Target (an OmpR/PhoB-type domain-containing protein from bacteria): MGKIFVLSVTDHEEYILSRIMEIIATEPGFDHTVSSHPCNILVFPGLELRLKERTVHRNGELISMTHREFATLAYLANHPSWVFSAGQIYEEVWGGDGENCGTAVASVIGQIRRKLTPDMPKAGYIRTVLGSGYKFEVPQGMAE
Starting binder (an antibody Fv, heavy chain VH and light chain VL): VH: QVQLQQSGTELKKPGASVKISCKATGYNFTDSFMEWIKQRPGHGLEWIGEIDPYNGKTNYNENFKGKATFTANTSSNTVYMQLSSLTSEDSAVYYCARSGWDLPLDYWGQGTLVTVSA VL: DIVMTQSQKFMSTSVGDRVSVTCKASQNIENNLAWYQEKPGQSPKTLIYSKDLRFSGVPDRFTGSASGTDFTLTITNVQSEDLAEYFCQQHYGNKSTFGGGTKLEIK

Here is the predicted structure of the unmutated complex.
């Protein structure tokens, strides 16, 4: 017969969880599973990424994305306004360098743009920085 | 290198139609928009509209709705513009130009002269 | 629609001079302004994008600037090969409009 204990800590108190997990990790024969609630939900005007579920919602509607489309969008959205080269995106999403990486990345970014803002695909959440790469940026007129 | 090759000069009578082609080479055709621009002497440049070659979606300047129609053939990497019900107001040089989503026009075709006269 | 006005249709200058081509937008277009150069017998080429950034291969004597909805292309140390017509373009949102153009003559 097991016992259940529930602990809720603030971000300042997270060191308490670390100490508890150290005690648990050093117990011989104790089986444990670590499951965290998502603090990895990214919310922007008109867009929500649930990183654990790997889902994207646009104005509340679930948007179907391939693995590479989601991985690309999530990579950029975790660092708003940061510029990433096509090579950096390719390495993160494809797992290494490759011939014509700029073409592959551009194609995936095009699909994300079409899917997230189909009526205004040129004015969506991903910006091109000519000669440098791409960045995530909330569309003009939504950032209020 | 990126090149946009347009079809040749057209001489037409009022009321006819014309179809101008723009063949793209040197890049992945479906990764960029193709735009069409009209140039008449004394009137500068006029944006006609754009097409996304990936899905055929078009966006027309209101002044050209019913006048201009865009299509794309991905097998031949070619965009077409048809102008209907030609008048002397349609006499111009017409350019295709590539745009990269949120980037400006970077490559232009050589232009196609259309002359409409009785 | 957003109207782009280039009030000077014709300008004359000399080699070595400084000249400014102006363009006014009828409403706020943010950074969505480009400048193009059309030399006689050639297709237009991109000079400036995002109001003040030079396109690849454009000499640094070409400079873009803005104040509100007033945009300026400045050419310093004008060269004979700068004989061309200069157009501004707005591309705010999904629609685009051009200015009427400014023809630059070199004496």
């Amino acid at each position: 017969m097991g016992k259940i204990f529930v602990l809720s800590v603030t971000d300042h108190e997270e060191y308490i969880l670390s100490r508890i997990m150290e005690i648990i990790a050093t117990e011989p024969g104790f089986d444990h599973t670590v499951s965290s609630h998502p603090c990895n939900i990214l919310v922007f005007p008109g867009l929500e990424l649930r990183l654990k579920e790997r889902t994207v919602h646009r104005n509340g509607e679930l948007i179907s994305m391939t693995h590479r489309e989601f991985a690309t969008l999530a990579y950029l959205a975790n660092h708003p306004s940061w510029v990433f080269s096509a090579g950096q995106i390719y390495e993160e999403v494809w797992g290494g360098d490759g011939e014509n990486c700029g073409t592959a990345v551009a194609s995936v970014i095009g699909q994300i743009r079409r899917k997230l803002t189909p009526d205004m695909p040129k004015a969506g959440y991903i910006r091109t920085v000519l000669g440098s790469g791409y960045k995530f940026e909330v569309p003009q007129g939504m950032a209020e | 290198q990126v090149q946009l090759q347009q079809s040749g000069t057209e001489l037409k009578k009022p009321g006819a139609s014309v179809k101008i082609s723009c063949k793209a080479t040197g890049y992945n055709f479906t990764d960029s928009f193709m735009e069409w621009i009209k140039q008449r002497p004394g009137h500068g440049l006029e944006w006609i509209g754009e097409i996304d070659p990936y899905n055929g979606k078009t966006n027309y300047n209101e002044n050209f709705k019913g006048k201009a129609t865009f299509t794309a053939n991905t097998s031949s990497n070619t965009v077409y513009m048809q102008l209907s019900s030609l008048t002397s107001e349609d006499s111009a040089v017409y350019y295709c130009a590539r745009s990269g989503w949120d980037l400006p026009l970077d490559y232009w075709g050589q232009g196609t002269l259309v002359t409409v006269s009785a | 629609d957003i109207v782009m006005t280039q009030s000077q249709k014709f300008m004359s200058t000399s080699v070595g001079d400084r000249v400014s081509v102006t363009c006014k937008a009828s409403q706020n277009i943010e950074n969505n302004l480009a400048w193009y150069q059309e030399k006689p017998g050639q297709s237009p080429k991109t000079l400036i994008y995002s109001k003040d950034l030079r396109f690849s291969g454009v000499p640094d004597r070409f400079t873009g600037s803005a104040s509100g909805t007033d945009f300026t292309l400045t050419i310093t140390n004008v060269q004979s090969e700068d004989l061309a017509e200069y157009f501004c373009q707005q591309h705010y949102g999904n629609k685009s409009t051009f200015g009427g153009g400014t023809k630059l003559e070199i004496k």

OmpR/PhoB-type domains are best known as DNA-binding modules of bacterial response regulators. Every structure and every binding outcome described here was computed by a structure prediction model; nothing was measured. Binder residues carry the prefix H: or L:, target residues carry none, and numbering runs sequentially along each chain.

The modelled site was rich in positive charge. A helix contributed G110, Q111, R113 and R114, the loop after it P118, M120, P121 and K122, and the strand beyond it R127 and T128, with L130 and Q140 further along. The starting binder met this surface with acids. H:E35 (CDR-H1) and H:E50 (CDR-H2) formed salt bridges with K122, H:D52 (CDR-H2) with R114, and H:D102 (CDR-H3) with R113 and R127. Aromatic residues filled in between them: H:F33 lay against K122, H:Y54 against Q111 and R114, and H:W101 across G110, R113, R114, P121 and K122. The light chain added L:E30 at Q140, L:Y49 at L130 and L:N94 at M120.

## Mutant 1

Relative to the working design, here the starting binder, H:E50M/H:S99G/L:N94K was predicted to weaken the association with the target by a large margin. Before the changes, H:E50 made a salt bridge with K122, H:S99 in CDR-H3 hydrogen-bonded the same lysine, and L:N94 in CDR-L3 rested on M120. Afterwards the model could not place the binder reliably, so no new contacts can be read. One plausible reason is that methionine and glycine offered K122 neither the charge nor the hydroxyl it had lost. The working design was unchanged.

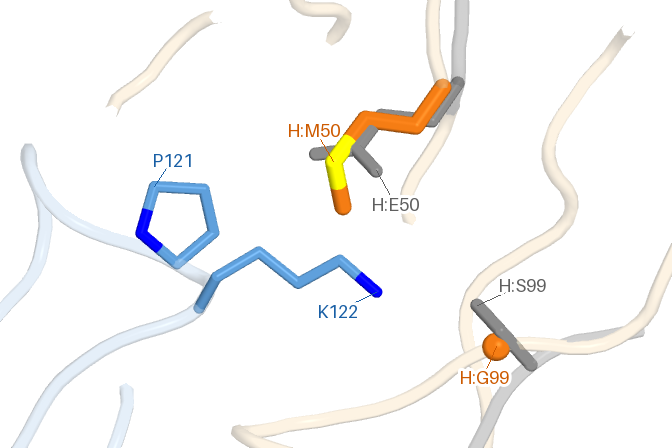
Close-up of H:E50M and H:S99G with target residues P121 and K122; the old side chains are gray, the new ones orange and the target's residues blue. The close-ups each come from a single predicted structure, whose polar contacts are dashed; the discussion ignores those that don't recur across predictions.

## Mutant 2

So, the H:D52G/H:D102W/L:N32Y mutant versus the working design: it was predicted to bind far more weakly. H:D52 had paired with R114. H:D102 had done more, with salt bridges to R113 and R127, packing against R127 and T128, and hydrogen bonds to T128 and its backbone. L:N32, in CDR-L1, had no lasting contact. The mutant had no dependable modelled pose. Two acids facing arginines were gone, and that loss of charge probably hurt, though the three changes cannot be separated. The starting binder remained the working design.

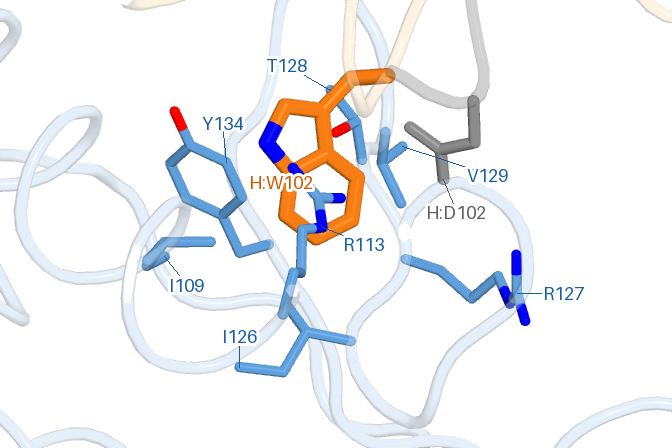
Close-up of H:D102W, with the mutant laid onto the earlier design's pose, beside target residues R113, R127 and T128.

## Mutant 3

The H:Y54H/H:D102W mutant's engagement with the target likely faded, and by a wide margin. H:Y54, in CDR-H2, had hydrogen-bonded Q111 and stacked its ring over Q111 and R114, while H:D102 held R113, R127 and T128 as before. Again the model gave no trustworthy placement. Tryptophan is large and uncharged, so it could not replace the acid's salt bridges, which may account for much of the loss. The histidine's share is unknown. Neither change was kept.

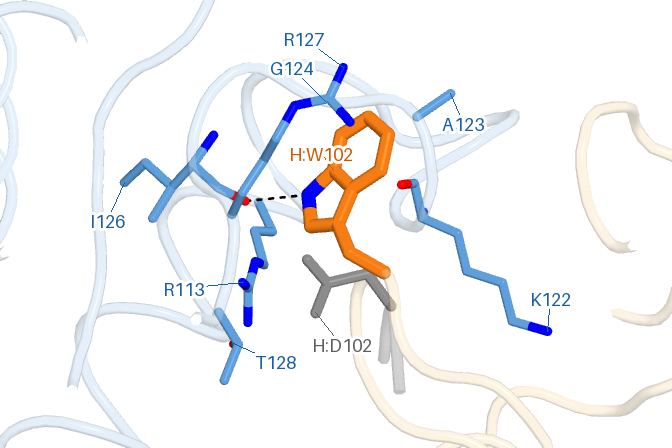
Close-up of H:D102W with target residues R113, R127 and T128.

## Mutant 4

According to the prediction, the L:I29V/L:E30Y mutant bound the target better than the working design. Both positions lie in CDR-L1. L:I29 touched nothing on the target before or after its change. L:E30 had hydrogen-bonded Q140 and lain against it; L:Y30 gave up that hydrogen bond but covered both Q140 and G141. The broader aromatic surface may have been worth more here than the glutamate's polar contact, although L:V29 could have helped indirectly. Both changes were carried forward into a new working design.

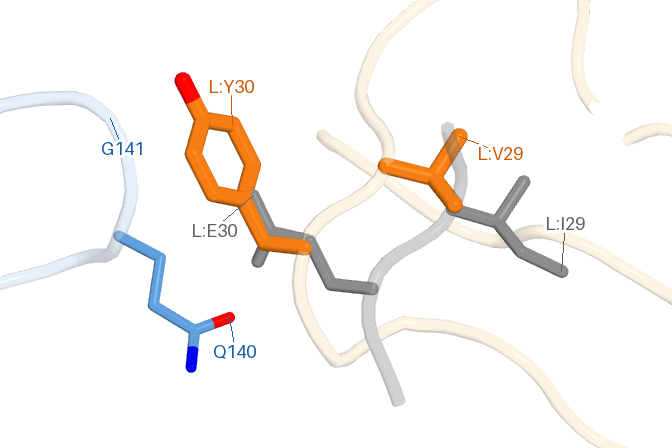
Close-up of L:E30Y and L:I29V with target residues Q140 and G141.

## Mutant 5

Relative to the working design, H:L103F/L:G93L was predicted to weaken the association with the target. H:L103, in CDR-H3, had nestled against T128 and L130, and the phenylalanine kept neither contact. In CDR-L3, L:L93 settled on M120, where glycine had made only slight contact with M120 and A123, and neighboring L:N94 picked up K122. Against those gains, H:T30 lost its backbone hydrogen bond to R114, H:K57 its hydrogen bond to the backbone of P118, and L:F55 its packing on L130. Phenylalanine's extra bulk may have suited the H:103 position poorly. The working design stood.

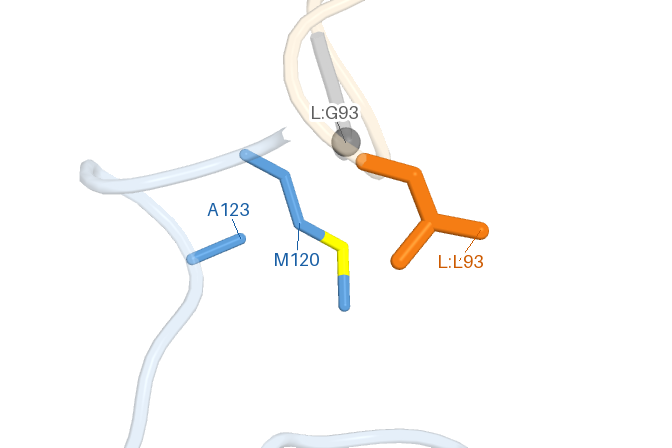
Close-up of L:G93L with target residues M120 and A123.

## Mutant 6

So, the H:Y54F/L:N94S mutant versus the working design: it was predicted to bind more weakly. H:F54 stayed packed against Q111 and R114 but, without the tyrosine's hydroxyl, lost the hydrogen bond to Q111. L:S94 kept only a faint contact with M120, where asparagine had rested firmly. Serine's smaller size may explain that second loss. Which of the two changes cost more cannot be told from this pair, and neither was kept.

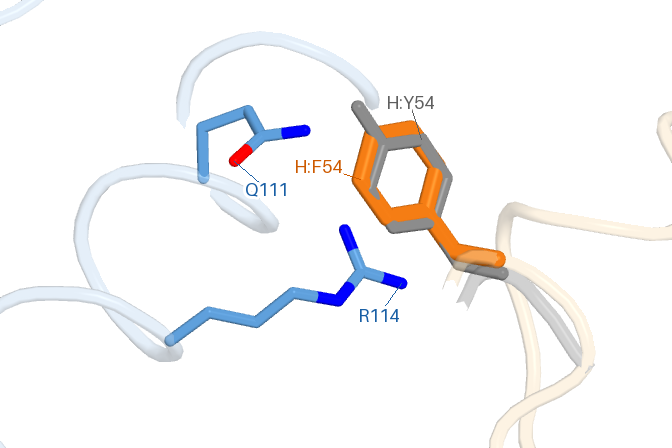
Close-up of H:Y54F with target residues Q111 and R114.

## Mutant 7

The H:Y54I/L:N31W/L:N32E mutant's engagement with the target likely faded severely. H:Y54 had supplied a ring over Q111 and R114 plus a hydrogen bond to Q111. L:N31 and L:N32, side by side in CDR-L1, had each grazed Q140. With all three replaced, the model lost confidence in where the binder sat. Isoleucine has neither the ring nor the hydroxyl, and the light chain gained bulk at one position and negative charge at the next. Any of these could have contributed. The working design did not change.

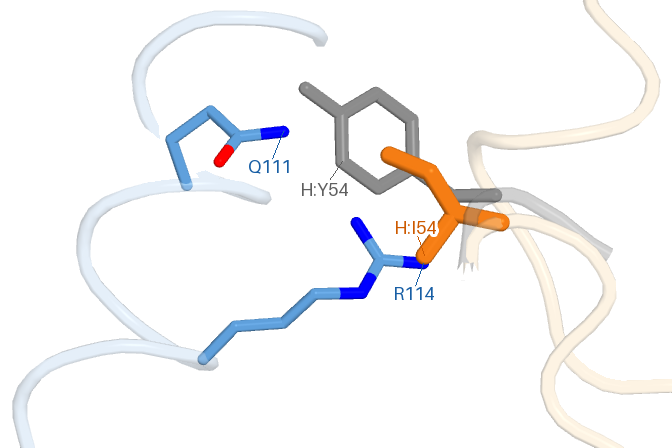
Close-up of H:Y54I with target residues Q111 and R114.

## Mutant 8

According to the prediction, the H:F33W/H:S99T/H:W101Q mutant bound the target far worse than the working design. By now H:F33 was packed against both P121 and K122, H:S99 hydrogen-bonded K122, and H:W101 spread over G110, R113, R114, P121 and K122. No reliable pose came back for the mutant. Glutamine has no aromatic surface to cover what the tryptophan had covered, a likely part of the damage, but the other two changes touched the same patch and may share the blame. All three were dropped.

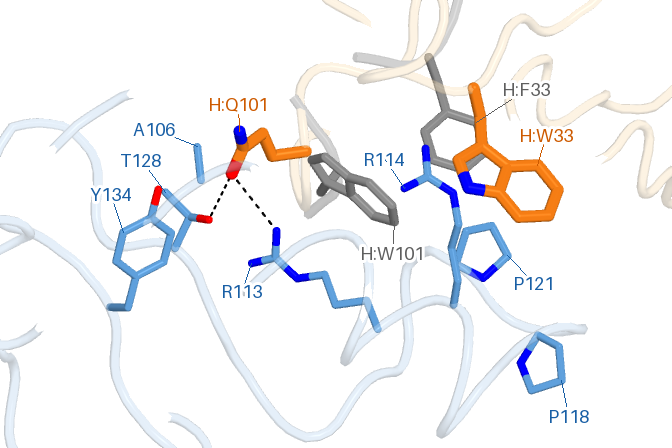
Close-up of H:W101Q and H:F33W with target residues R113, R114 and P121.

## Mutant 9

Relative to the working design, L:L53K/L:N94L was predicted to weaken the association with the target. L:L53, in CDR-L2, had no lasting contact with the target, and neither did the lysine that replaced it. L:N94 had rested on M120, and L:L94 did the same. The listed contacts therefore do not explain the loss, and it is safer to leave the cause open. The working design stayed as it was.

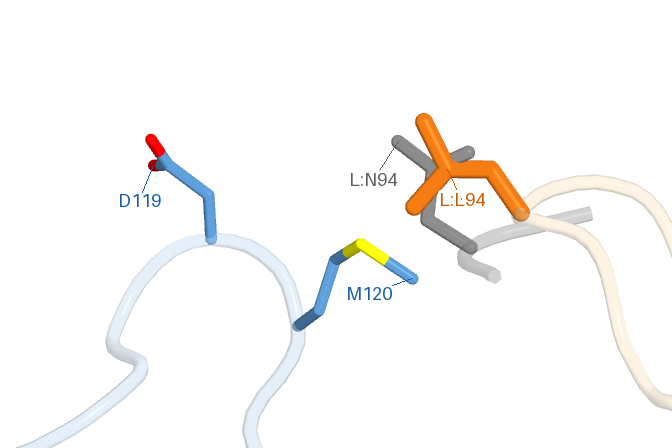
Close-up of L:N94L with target residues D119 and M120.

## Mutant 10

So, the H:E35D/H:D52G mutant versus the working design: it was predicted to bind far more weakly. H:E35 had made a salt bridge with K122, and H:D52 one with R114. The model then found no pose it could trust. Aspartate keeps the negative charge of glutamate on a shorter side chain, whereas glycine removes the charge at H:52 altogether, so the unpaired R114 is a reasonable suspect. The shortened acid may also have mattered. Neither change was adopted.

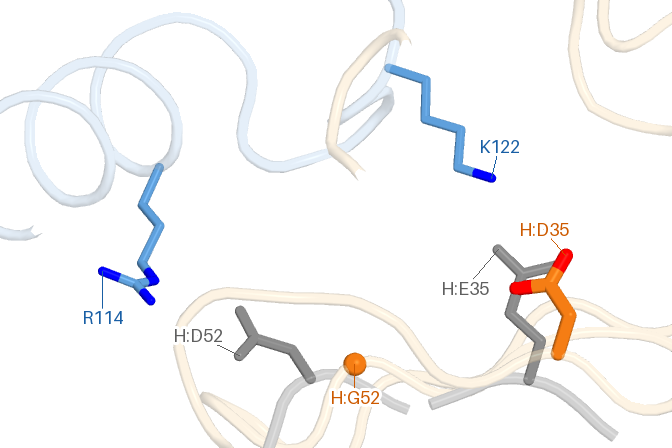
Close-up of H:E35D and H:D52G with target residues R114 and K122.

## Mutant 11

The H:N28T/H:Y54F/H:G100L mutant's engagement with the target likely intensified. H:T28, in CDR-H1, brushed T103 just as asparagine had, and H:L100, in CDR-H3, touched T128 as lightly as glycine had. H:F54 kept its packing on Q111 and R114 while losing the hydrogen bond to Q111. No contact was gained, so the contacts do not explain the improvement. They do suggest that the hydrogen bond was dispensable in this setting. The same H:Y54F change had appeared earlier in a weaker mutant, a reminder that partners matter. All three changes joined L:V29 and L:Y30 in a new working design.

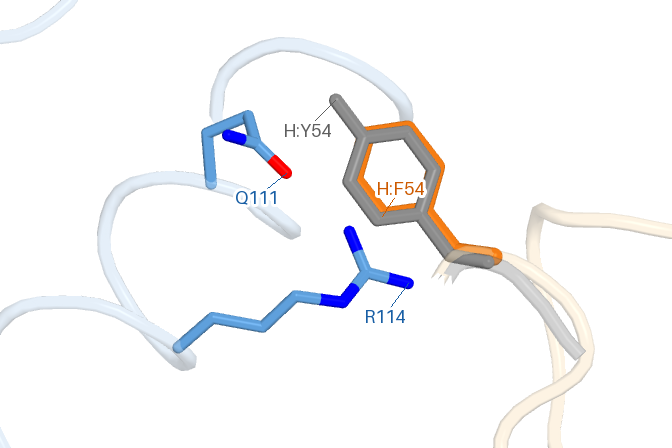
Close-up of H:Y54F with target residues Q111 and R114.

## Mutant 12

According to the prediction, the H:F33T/L:G93A mutant bound the target far worse than the working design. This time the pose could still be read. H:F33 had packed on P121 and K122; H:T33 kept only a light touch on K122. L:A93 lost glycine's slight contacts with M120 and A123. Elsewhere, H:W101 came away from K122, and L:Y92 lost its hydrogen bond to the backbone of Q140. Threonine is smaller and has no ring, which probably left this patch poorly covered. The working design was kept.

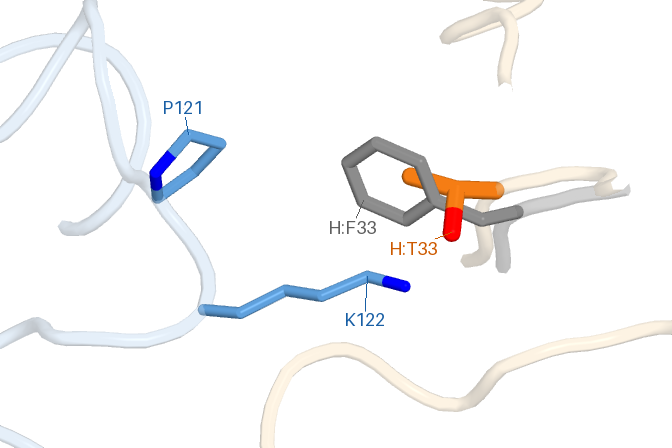
Close-up of H:F33T with target residues P121 and K122.

## Mutant 13

Relative to the working design, H:T28N/H:F54I was predicted to weaken the association with the target. The first change restored the starting residue at H:28, and its faint contact with T103 was the same either way. At H:54, phenylalanine had covered Q111 and R114, while isoleucine held only R114. The missing aromatic ring is a plausible reason for the loss, though H:T28N cannot be excluded. H:T28 and H:F54 stayed in place.

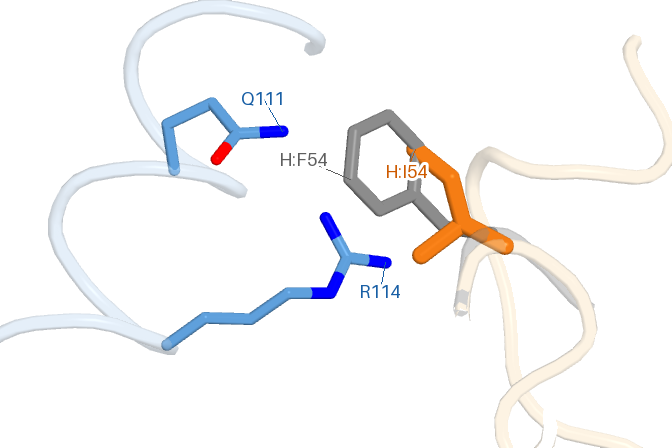
Close-up of H:F54I with target residues Q111 and R114.

## Mutant 14

So, the H:L100F/L:N94R mutant versus the working design: they were predicted to bind about the same. H:F100 packed on A106 and T128, where leucine had only skimmed T128. L:R94 kept M120 and added a salt bridge with D119, opposite charges meeting. In exchange, H:W101 lost its packing on K122. The gains and the loss may have roughly cancelled. With no clear advantage, the mutant did not replace the working design.

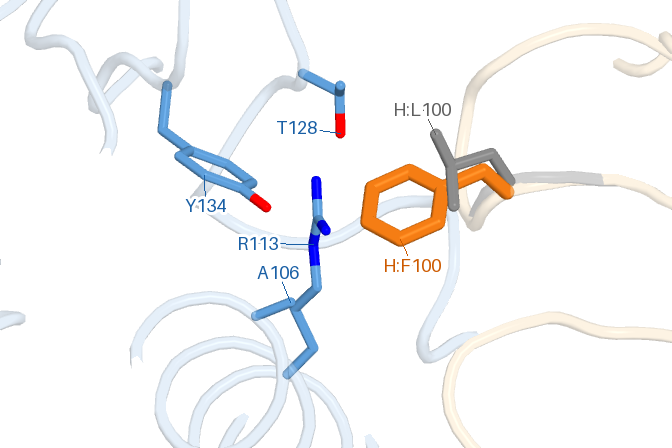
Close-up of H:L100F with target residues A106 and T128.

## Mutant 15

The H:E50K/H:D52F mutant's engagement with the target likely faded drastically. H:E50 had paired with K122 and H:D52 with R114, two salt bridges from one loop. The model could no longer settle on a pose. Lysine at H:50 set a positive charge where one had been neutralized, and phenylalanine at H:52 had no charge to offer R114, so lost or reversed electrostatics are the likely cause. Both acids were retained.

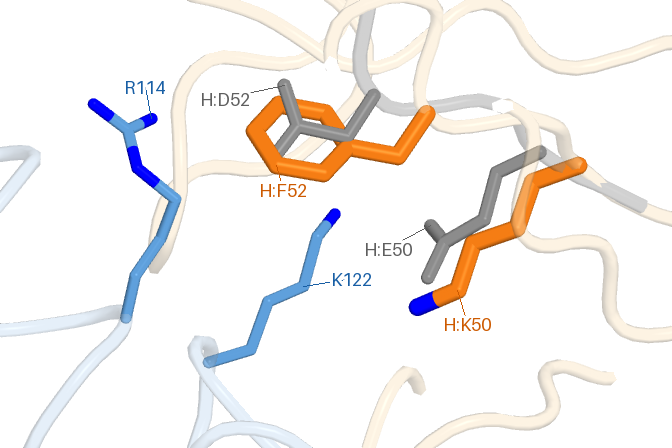
Close-up of H:D52F and H:E50K with target residues R114 and K122.

## Mutant 16

According to the prediction, the H:F33W/H:F54H/H:D102Q mutant bound the target far worse than the working design. It altered two aromatic contacts, H:F33 on P121 and K122 and H:F54 on Q111 and R114, along with the acid that held R113, R127 and T128. No placement was reliable enough to interpret. Glutamine is polar but uncharged, so it could not restore the salt bridges of H:D102, one probable factor among three. The working design stood.

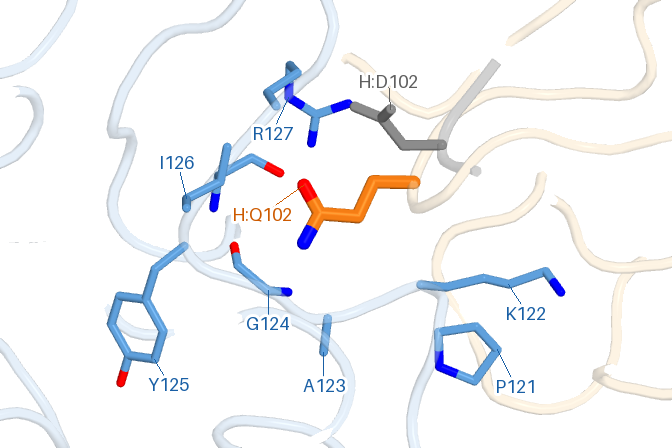
Close-up of H:D102Q with target residues K122, I126 and R127.

## Mutant 17

Relative to the working design, H:F54N/H:D102S was predicted to weaken the association with the target greatly. H:F54 had packed on Q111 and R114, and H:D102 had bridged R113 and R127 while hydrogen-bonding T128. The mutant's pose was too uncertain to read. Asparagine has no ring and serine no charge, so both positions probably lost what had made them useful. Neither change was kept.

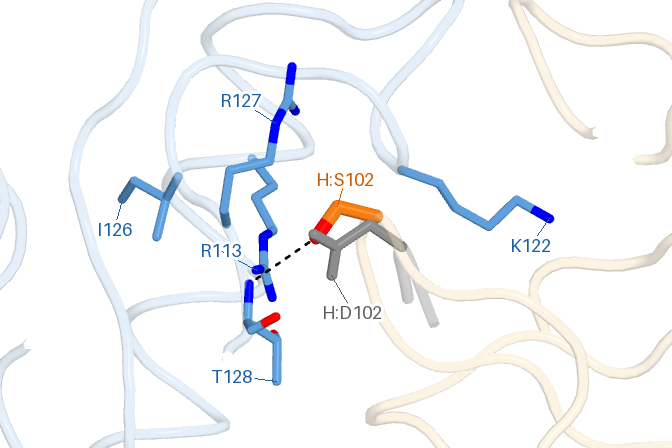
Close-up of H:D102S with target residues R113, R127 and T128.

## The final design and what this target wants

The overall best was the mutant that introduced H:T28, H:F54 and H:L100 on top of L:V29 and L:Y30. It was predicted to bind far better than the starting binder.

Final binder: VH: QVQLQQSGTELKKPGASVKISCKATGYTFTDSFMEWIKQRPGHGLEWIGEIDPFNGKTNYNENFKGKATFTANTSSNTVYMQLSSLTSEDSAVYYCARSLWDLPLDYWGQGTLVTVSA VL: DIVMTQSQKFMSTSVGDRVSVTCKASQNVYNNLAWYQEKPGQSPKTLIYSKDLRFSGVPDRFTGSASGTDFTLTITNVQSEDLAEYFCQQHYGNKSTFGGGTKLEIK

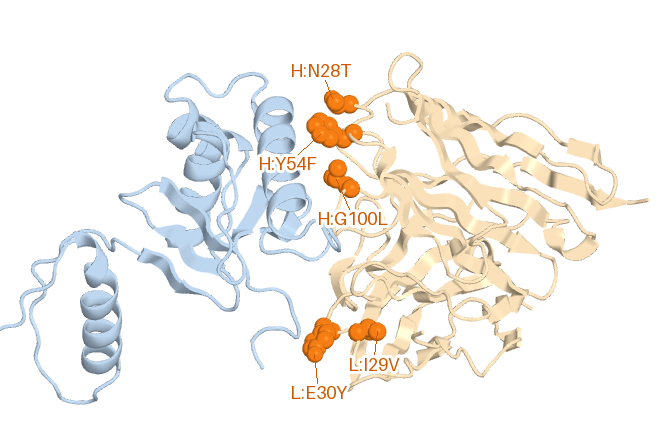
The whole final complex, with the target in pale blue, the binder in pale orange and the side chains that differ from the start as orange spheres.

The predictions favored a heavy chain that answers the target's basic residues with acids. H:E35 and H:E50 faced K122, H:D52 faced R114, and H:D102 faced R113 and R127. Every mutant that altered one of these was predicted to be much weaker, whether the replacement was neutral, aromatic, positively charged or, at H:35, simply a shorter acid. Those changes always came with others, so the cost of each alone is unknown, but keeping all four acids is the safest reading.

Between the acids, the predictions favored flat aromatic surface: H:F33 on P121 and K122, H:W101 across the helix and loop, and phenylalanine at H:54 over Q111 and R114. Histidine, isoleucine and asparagine at H:54 appeared only in weaker mutants, and phenylalanine itself did well in one combination and poorly in another. Even tryptophan at H:33 came only with large losses, always in company. H:S99 is best left to hydrogen-bond K122, and H:L103 to fill the space by T128 and L130.

On the light chain, tyrosine at L:30 suited Q140 and G141, with valine beside it. L:N94, resting on M120, was best left alone: serine and leucine came with losses, lysine with a large one, and arginine with no clear change. What to avoid, above all, is removing negative charge opposite K122 and the arginines, or trimming the aromatic residues that lie between them.